# Side-chain replacements in a nanobody against a Gadiformes CARD domain-containing protein

The starting design is a 125-residue nanobody (VHH) that sets all three CDR loops against a largely helical surface of a CARD domain-containing protein from Gadiformes.

Target sequence: MEELSRIRADFVQKVPMPFIKGLLDDLWQTKVLSTEDKDSVMENQTSKVDRARCLIDMVMGKGKRASQMMVDSMKVRDMELCISLGLIPSPLPGVGLI

Starting design: EVQLVESGGGLVQPGGSLTLSCAASGFSFAPPIMAWYRQAPGKKRELVAGILFNGITEYMDSVKGRFTISRDNAKNSVYLQMNSLRAEDTAVYYCATGSLRDTSDYFSESNMDLWGQGTLVTVSS

A model of the two together, with the target as the first chain:
């Protein structure tokens, strides 16, 4: 439920612009975001950090189902980034890469 | 309240075709995962086909080339086009929706949150 809230700071700092654009496309295609919402993120903001902040705050404001769709879109697009953000645990706990 | 309502089941001859439909009522927007499962008498429920919000699909081996899953995100609906039906396709077909908890198997039953009541498909001469 609060997964996006927990990772918000890291999301805003870490996610690159292509990832944000992909999330916008997925959330628009599934109707979580309207065309106006998608345009607001891209056109009313000028930096990657501000766009990331606008996106995650907008989705959280739409409720639990919208937040879950964003989480699932992130998992499909870049599972390694999701692990880095702490959104999902490592697939094999205790397995280290050297 | 959210519900899944299946339709399109019925009796059909071997080699025939049916289209199953499932409407996800009460959803404001498309669910992440939609899938069709089936359960024949005396057997475990098994995945027939699954589809993600972005169109990624998976089919069980025995239906590949004969069945096609599709979804309409505007209508929050999923469809199963079944062609070249065989007697072994006889089962109750269930629509399911869910989220990506288990990323190693997108269409695992453990990912499914909501199930329809099922629609019977009978393939008999």
């Amino acid at each position: 439920m609060e997964e996006l809230s927990r990772i918000r700071a890291d999301f805003v700092q870490k996610v690159p612009m292509p990832f944000i654009k992909g999330l916008l496309d997925d959330l628009w295609q599934t109707k979580v975001l309207s065309t106006e919402d998608k345009d607001s993120v891209m056109e009313n903001q000028t930096s990657k950090v501000d766009r990331a902040r606008c996106l995650i705050d907008m989705v959280m404001g739409k409720g639990k189902r919208a937040s879950q769709m964003m989480v699932d879109s992130m998992k499909v697009r870049d599972m390694e980034l999701c692990i880095s953000l702490g959104l999902i645990p490592s697939p094999l706990p205790g397995v280290g890469l050297i | 309240e959210v519900q899944l309502v299946e339709s399109g089941g019925g009796l059909v001859q071997p080699g025939g075709s049916l289209t199953l439909s499932c409407a996800a009522s009460g959803f404001s927007f498309a669910p992440p995962i939609m899938a069709w499962y089936r359960q024949a008498p005396g057997k475990k429920r098994e995945l027939v086909a699954g589809i993600l919000f972005n169109g990624i699909t998976e089919y069980m081996d025995s239906v590949k080339g004969r069945f096609t899953i599709s979804r309409d995100n505007a209508k929050n609906s999923v469809y199963l086009q079944m062609n070249s039906l065989r007697a072994e396709d006889t089962a109750v077909y269930y629509c399911a929706t869910g989220s990506l908890r288990d990323t190693s198997d997108y269409f695992s039953e453990s990912n499914m949150d909501l199930w329809g009541q099922g629609t019977l498909v009978t393939v008999s001469s």

Residues are numbered sequentially along each chain, not by an antibody scheme. The binder's CDR1 lies across target T30, K31, V32, R65, A66, M69 and D72. CDR2 rests F53 on a patch that includes target M69 and V76, while CDR3 reaches target Q68, D72, K75 and M79. All structures and effects on binding are computed rather than measured, and may be mistaken.

## 1. F53N

In the binder's CDR2, F53 contacts target D26, T30, M69, S73 and V76, and its backbone hydrogen-bonds to Q29. The F53N mutant ranks lower than the starting design and is not kept. It has no reliable placement on the target. A small polar amide probably cannot cover this partly hydrophobic patch as a phenyl ring does.

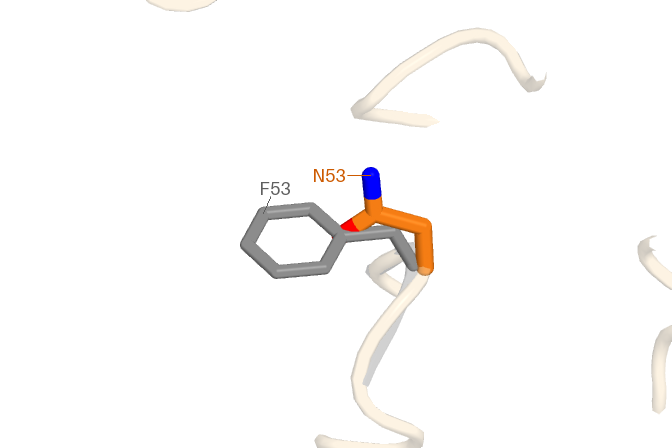
F53N, with the old binder laid onto the new pose, the old side chain gray and the new one orange; target residues, blue in other close-ups, are too distant to draw. Throughout, dashed lines are the polar contacts of just the one model drawn; the text goes by what most predictions agree on, which may be fewer bonds.

## 2. N54L and S99R

N54L replaces a CDR2 residue that grazes target Q29 and V76, and S99R a CDR3 residue that rests against target Q68. The pair ranks far lower, so the starting design stays. The modelled pose is uncertain, and the loss cannot be assigned to either replacement.

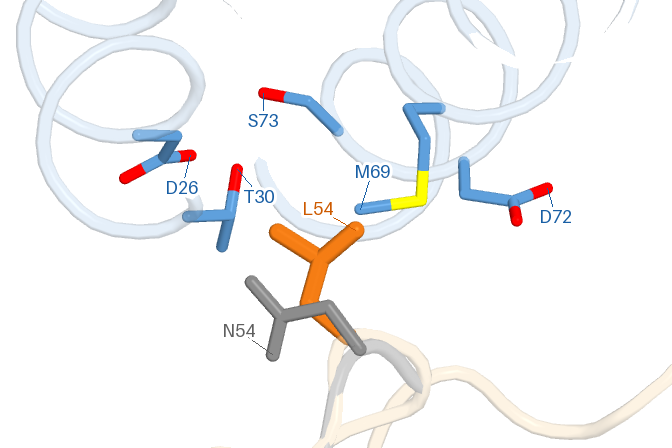
N54L, with the old binder overlaid on the new pose, near target D26, T30, M69, D72 and S73.

## 3. P32A

P32A removes the CDR1 proline that sits against target M69 and D72. This replacement is expected to reduce affinity greatly and is discarded. No dependable complex emerges. Proline restricts the backbone, so its ring may both shape the loop and supply a nonpolar contact.

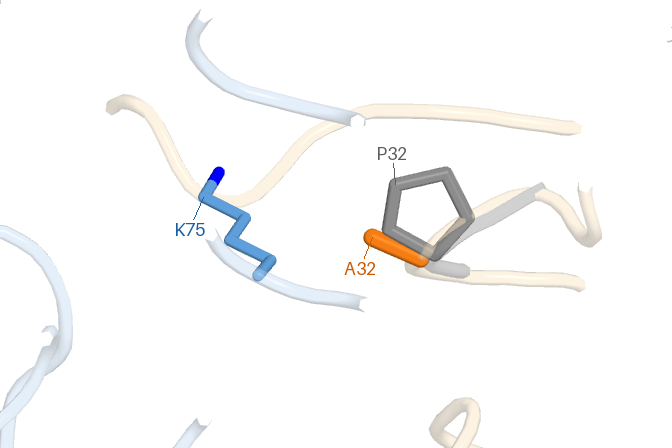
P32A, with the old binder overlaid on the new pose, near target K75.

## 4. F29Y and S99G

F29Y adds a hydroxyl to the CDR1 ring touching target K31, V32, R65 and A66, while S99G removes the side chain touching target Q68. The mutant ranks lower and is dropped. Its docking is unresolved; a poorly accommodated hydroxyl or a more flexible CDR3 could be responsible.

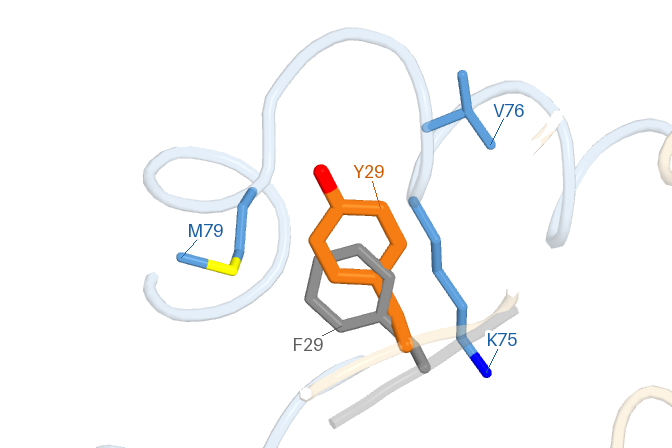
F29Y, with the old binder overlaid on the new pose, near target K75, V76 and M79.

## 5. L100I

L100I alters a CDR3 leucine that leans on target D72 and hydrogen-bonds through its backbone to D72 and K75. The mutant ranks higher and becomes the best design so far.

Isoleucine keeps these interactions and also packs against target K75. Binder Y106 gains contact with target V76, although binder S99 and T103 lose target Q68 and M79, respectively. Branching closer to the backbone may steady the loop in a shape that suits this helix.

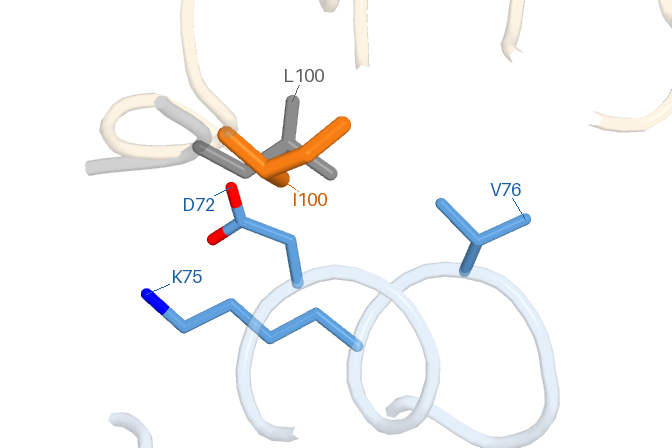
L100I beside target D72, K75 and V76.

## 6. F27Y and F53Y

F27Y changes a CDR1 ring that now only brushes target R65, and F53Y the ring covering target D26, T30, M69, S73 and V76. Together they are expected to reduce affinity sharply, and neither is retained. The binder cannot be placed with confidence. A hydroxyl may fit badly in the close surroundings of position 53, but this pair does not isolate that effect.

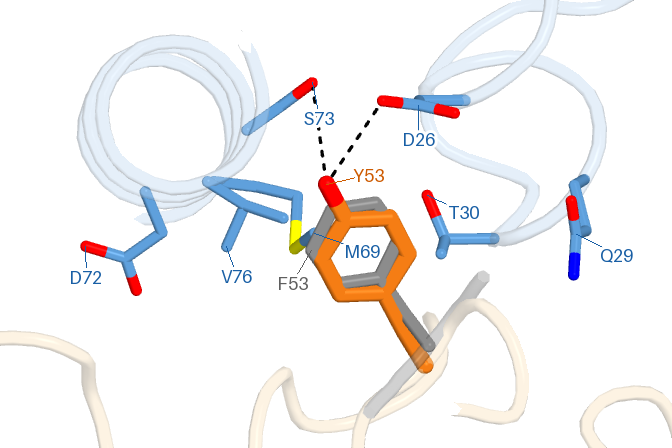
F53Y among target D26, Q29, T30, M69, D72, S73 and V76.

## 7. N54F and I100L

N54F enlarges a residue in marginal contact with target D26, Q29 and V76, and I100L restores leucine against target D72 and K75. The result ranks far lower than the best design so far and is set aside. It lacks a trustworthy pose. Since it differs from the starting design only by N54F, the bulky ring probably adds to the cost of losing isoleucine.

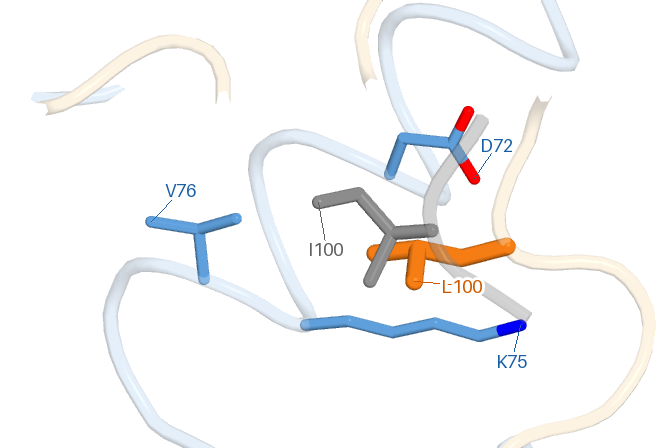
I100L beside target D72, K75 and V76.

## 8. S28G, F29L and I56V

S28G affects a CDR1 residue skimming target K31 and R65, F29L the ring against target K31, V32, R65 and A66, and I56V a CDR2 residue just reaching target V76. This mutant ranks lower and is not carried forward.

Binder L29 retains only target V32 and R65, G28 still grazes target K31, and V56 has no persistent partner. The framework backbone at A74 also loses its hydrogen bond to target K31. A looser hold around that lysine may explain the decline.

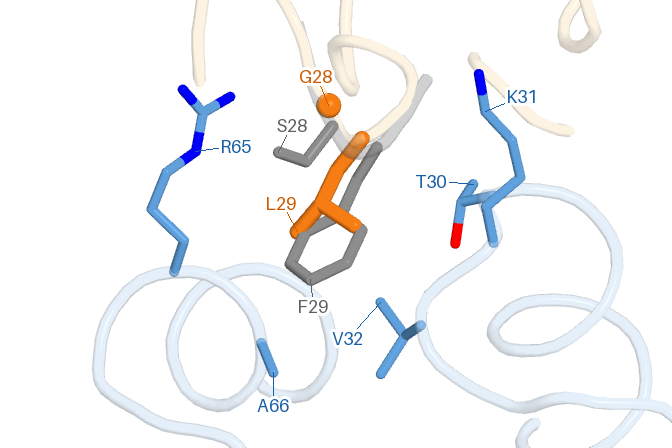
F29L and S28G near target T30, K31, V32, R65 and A66.

## 9. L52G, N54Q and I100V

L52G strips away a CDR2 side chain resting on target V76, N54Q lengthens one lightly touching target D26, Q29 and V76, and I100V shortens one against target D72 and K75. A large reduction in affinity is expected, and all three are dropped. The binding geometry is uncertain. Removing nonpolar surface from two loops at once is a plausible cause.

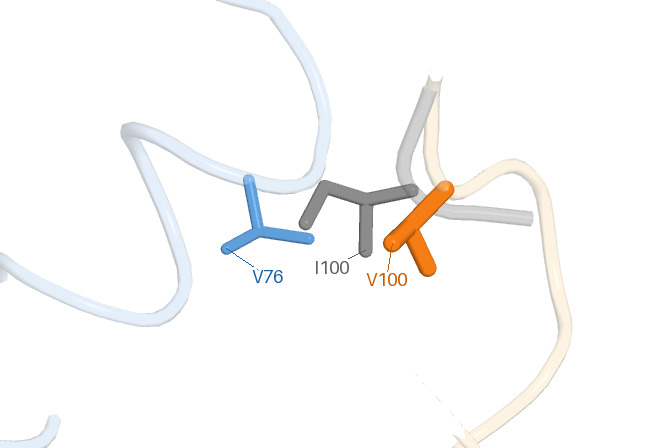
I100V, with the old binder overlaid on the new pose, near target V76.

## 10. F53K and T103W

F53K puts a flexible cation in place of the ring on target D26, T30, M69, S73 and V76, while T103W enlarges a CDR3 residue touching target K75. Ranking far lower, the mutant is rejected. No convincing pose is found. Lost aromatic packing would be consistent with F53N, though the tryptophan may also be too large.

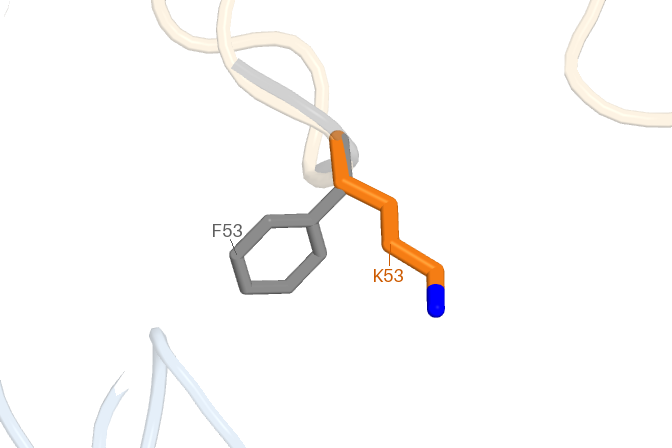
F53K, with the old binder overlaid on the new pose and no target residue near enough to draw.

## 11. A30H and I56L

A30H enlarges a CDR1 alanine that sits against target T30 and shares a backbone-to-backbone hydrogen bond with it. I56L reshapes the side chain grazing target V76. The combination ranks far lower and is not kept. Its contacts cannot be reliably assigned, but histidine might obstruct the close approach of the two backbones.

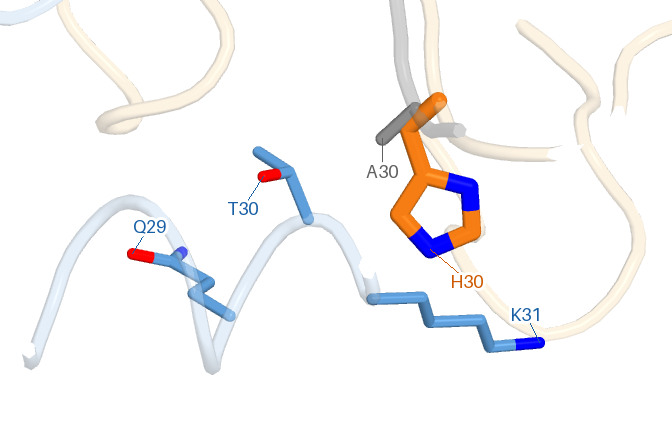
A30H beside target Q29, T30 and K31.

## 12. L52Y, F53L and I56T

L52Y, F53L and I56T all fall in CDR2. Binder L52 rests on target V76, I56 skims it, and F53 spans it along with target D26, T30, M69 and S73. These replacements are expected to reduce affinity substantially and are discarded. The pose is doubtful, perhaps because the reshaped loop no longer fits around the target valine.

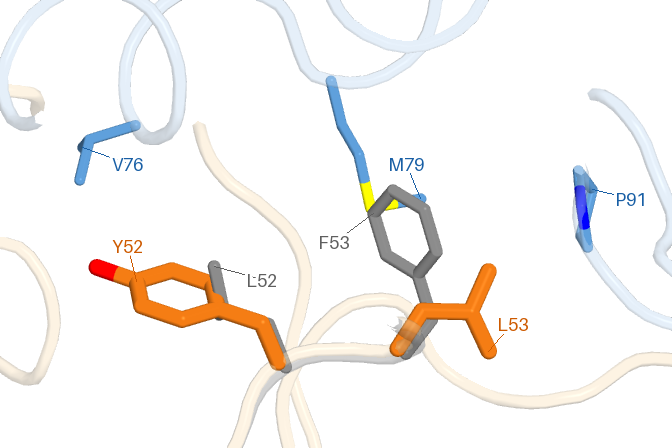
F53L and L52Y, with the old binder overlaid on the new pose, near target V76, M79 and P91.

## 13. F29V and T103I

F29V shrinks the side chain against target K31, V32, R65 and A66, and T103I makes the one against target K75 nonpolar. The pair ranks higher and joins L100I in the best design so far.

Binder V29 contacts target V32 and M69, and I103 reaches target M79 as well as K75. Binder F53 adds target D72, and binder S99 regains target Q68. Hydrophobic contact with the methionines may account for the gain, though neither replacement is tested alone.

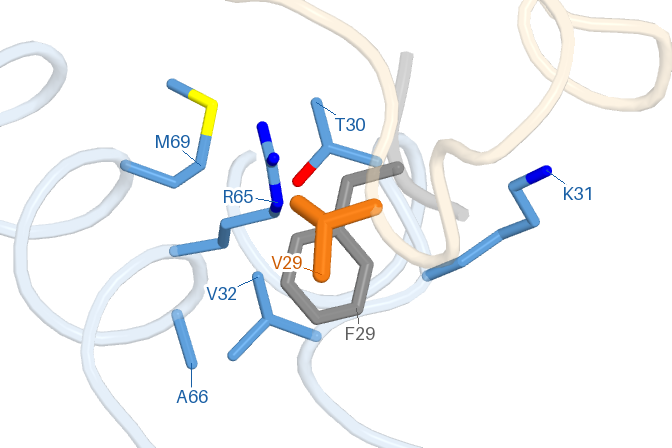
F29V among target T30, K31, V32, R65, A66 and M69.

## 14. P32T

P32T exchanges the proline on target M69 and D72 for a branched, polar residue. The mutant ranks far lower, so proline stays. The binder adopts a different pose, in which its T32 makes no lasting target contact. Taken with P32A, this suggests that the proline ring helps position CDR1.

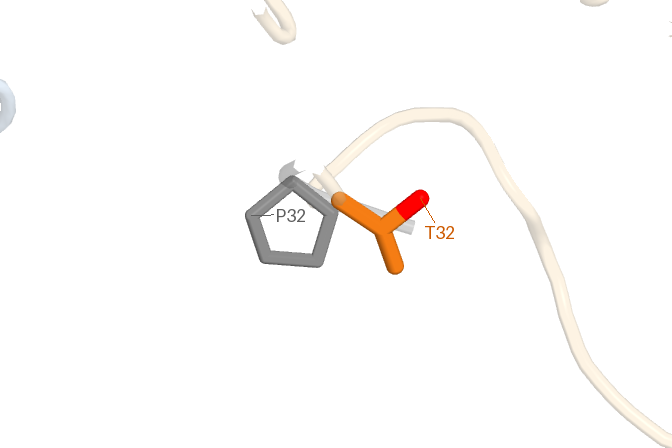
P32T, with the old binder overlaid on the new pose and no target residue near enough to draw.

## 15. S28G and I56N

S28G and I56N replace residues that only brush target K31 and V76, respectively. The ranking is essentially unchanged, and the best design so far stands. Binder G28 still skims target K31, while N56 finds no stable partner. Both positions appear peripheral, which points tentatively to F29L as the liability in mutant 8.

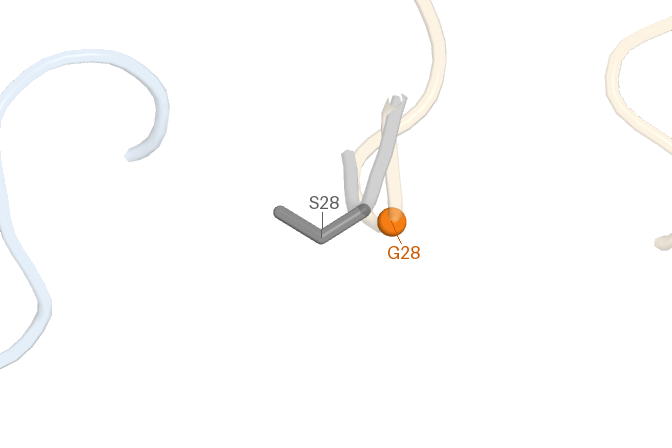
S28G, with no target residue near enough to draw.

## 16. F27D, S99R and I103P

F27D puts an acid in place of the ring against target R65, S99R introduces a base at the contact with target Q68, and I103P replaces the side chain on target K75 and M79. The three are expected to enhance affinity and are retained.

Binder D27 forms a salt bridge with target R65, and binder R99 forms one with target D72 while still touching Q68. Binder P103 lies against target M79 and I88. The binder's S28 backbone gains a hydrogen bond to target K31, while F53 loses target D72. Charge pairing is a likely contributor, although no replacement is isolated. S99R also occurs in the poorly ranked mutant 2, so either N54L causes that loss or the arginine depends on its context.

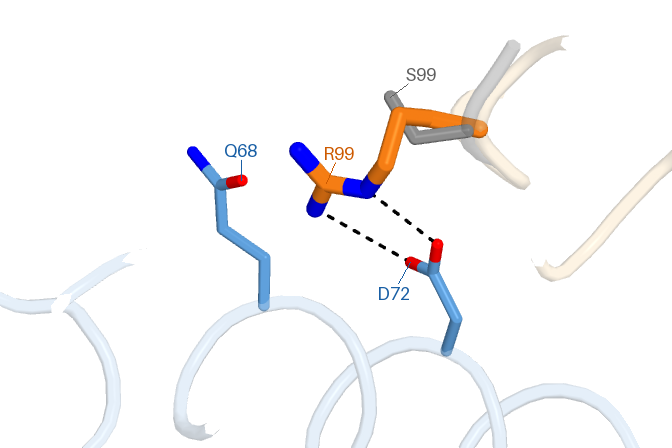
S99R beside target Q68 and D72.

## The final design and what the target favors

Mutant 16 is the best design overall. It carries F27D, F29V, S99R, L100I and T103P, ranks far higher than the start and has a confidently predicted interface.

Final design: EVQLVESGGGLVQPGGSLTLSCAASGDSVAPPIMAWYRQAPGKKRELVAGILFNGITEYMDSVKGRFTISRDNAKNSVYLQMNSLRAEDTAVYYCATGRIRDPSDYFSESNMDLWGQGTLVTVSS

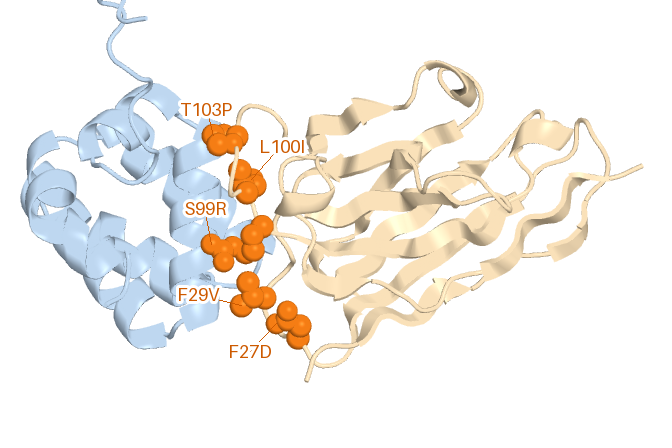
The whole final complex, with the target pale blue, the binder pale orange and side chains that differ from the start as orange spheres.

The predictions favor a nonpolar center, with binder P32 and F53 covering target M69 and its neighbors. Small A30 allows backbone pairing with target T30, and isoleucine is preferred to leucine at binder position 100, against target D72 and K75. Binder V29, P103 and Y106 extend the hydrophobic contact to target V32, M79 and V76, respectively.

Around this center, the predictions favor complementary charges: an acid at binder position 27 for target R65 and arginine at 99 for target D72, though the evidence comes from combined replacements. Binder S28 and framework N73, A74 and N76 hydrogen-bond to target K31.

The clearest changes to avoid are replacements of binder P32 or F53, since every mutant altering either ranks lower. Larger residues at binder positions 30 and 54, and the loss of L52, also accompany large predicted losses, but always alongside other replacements.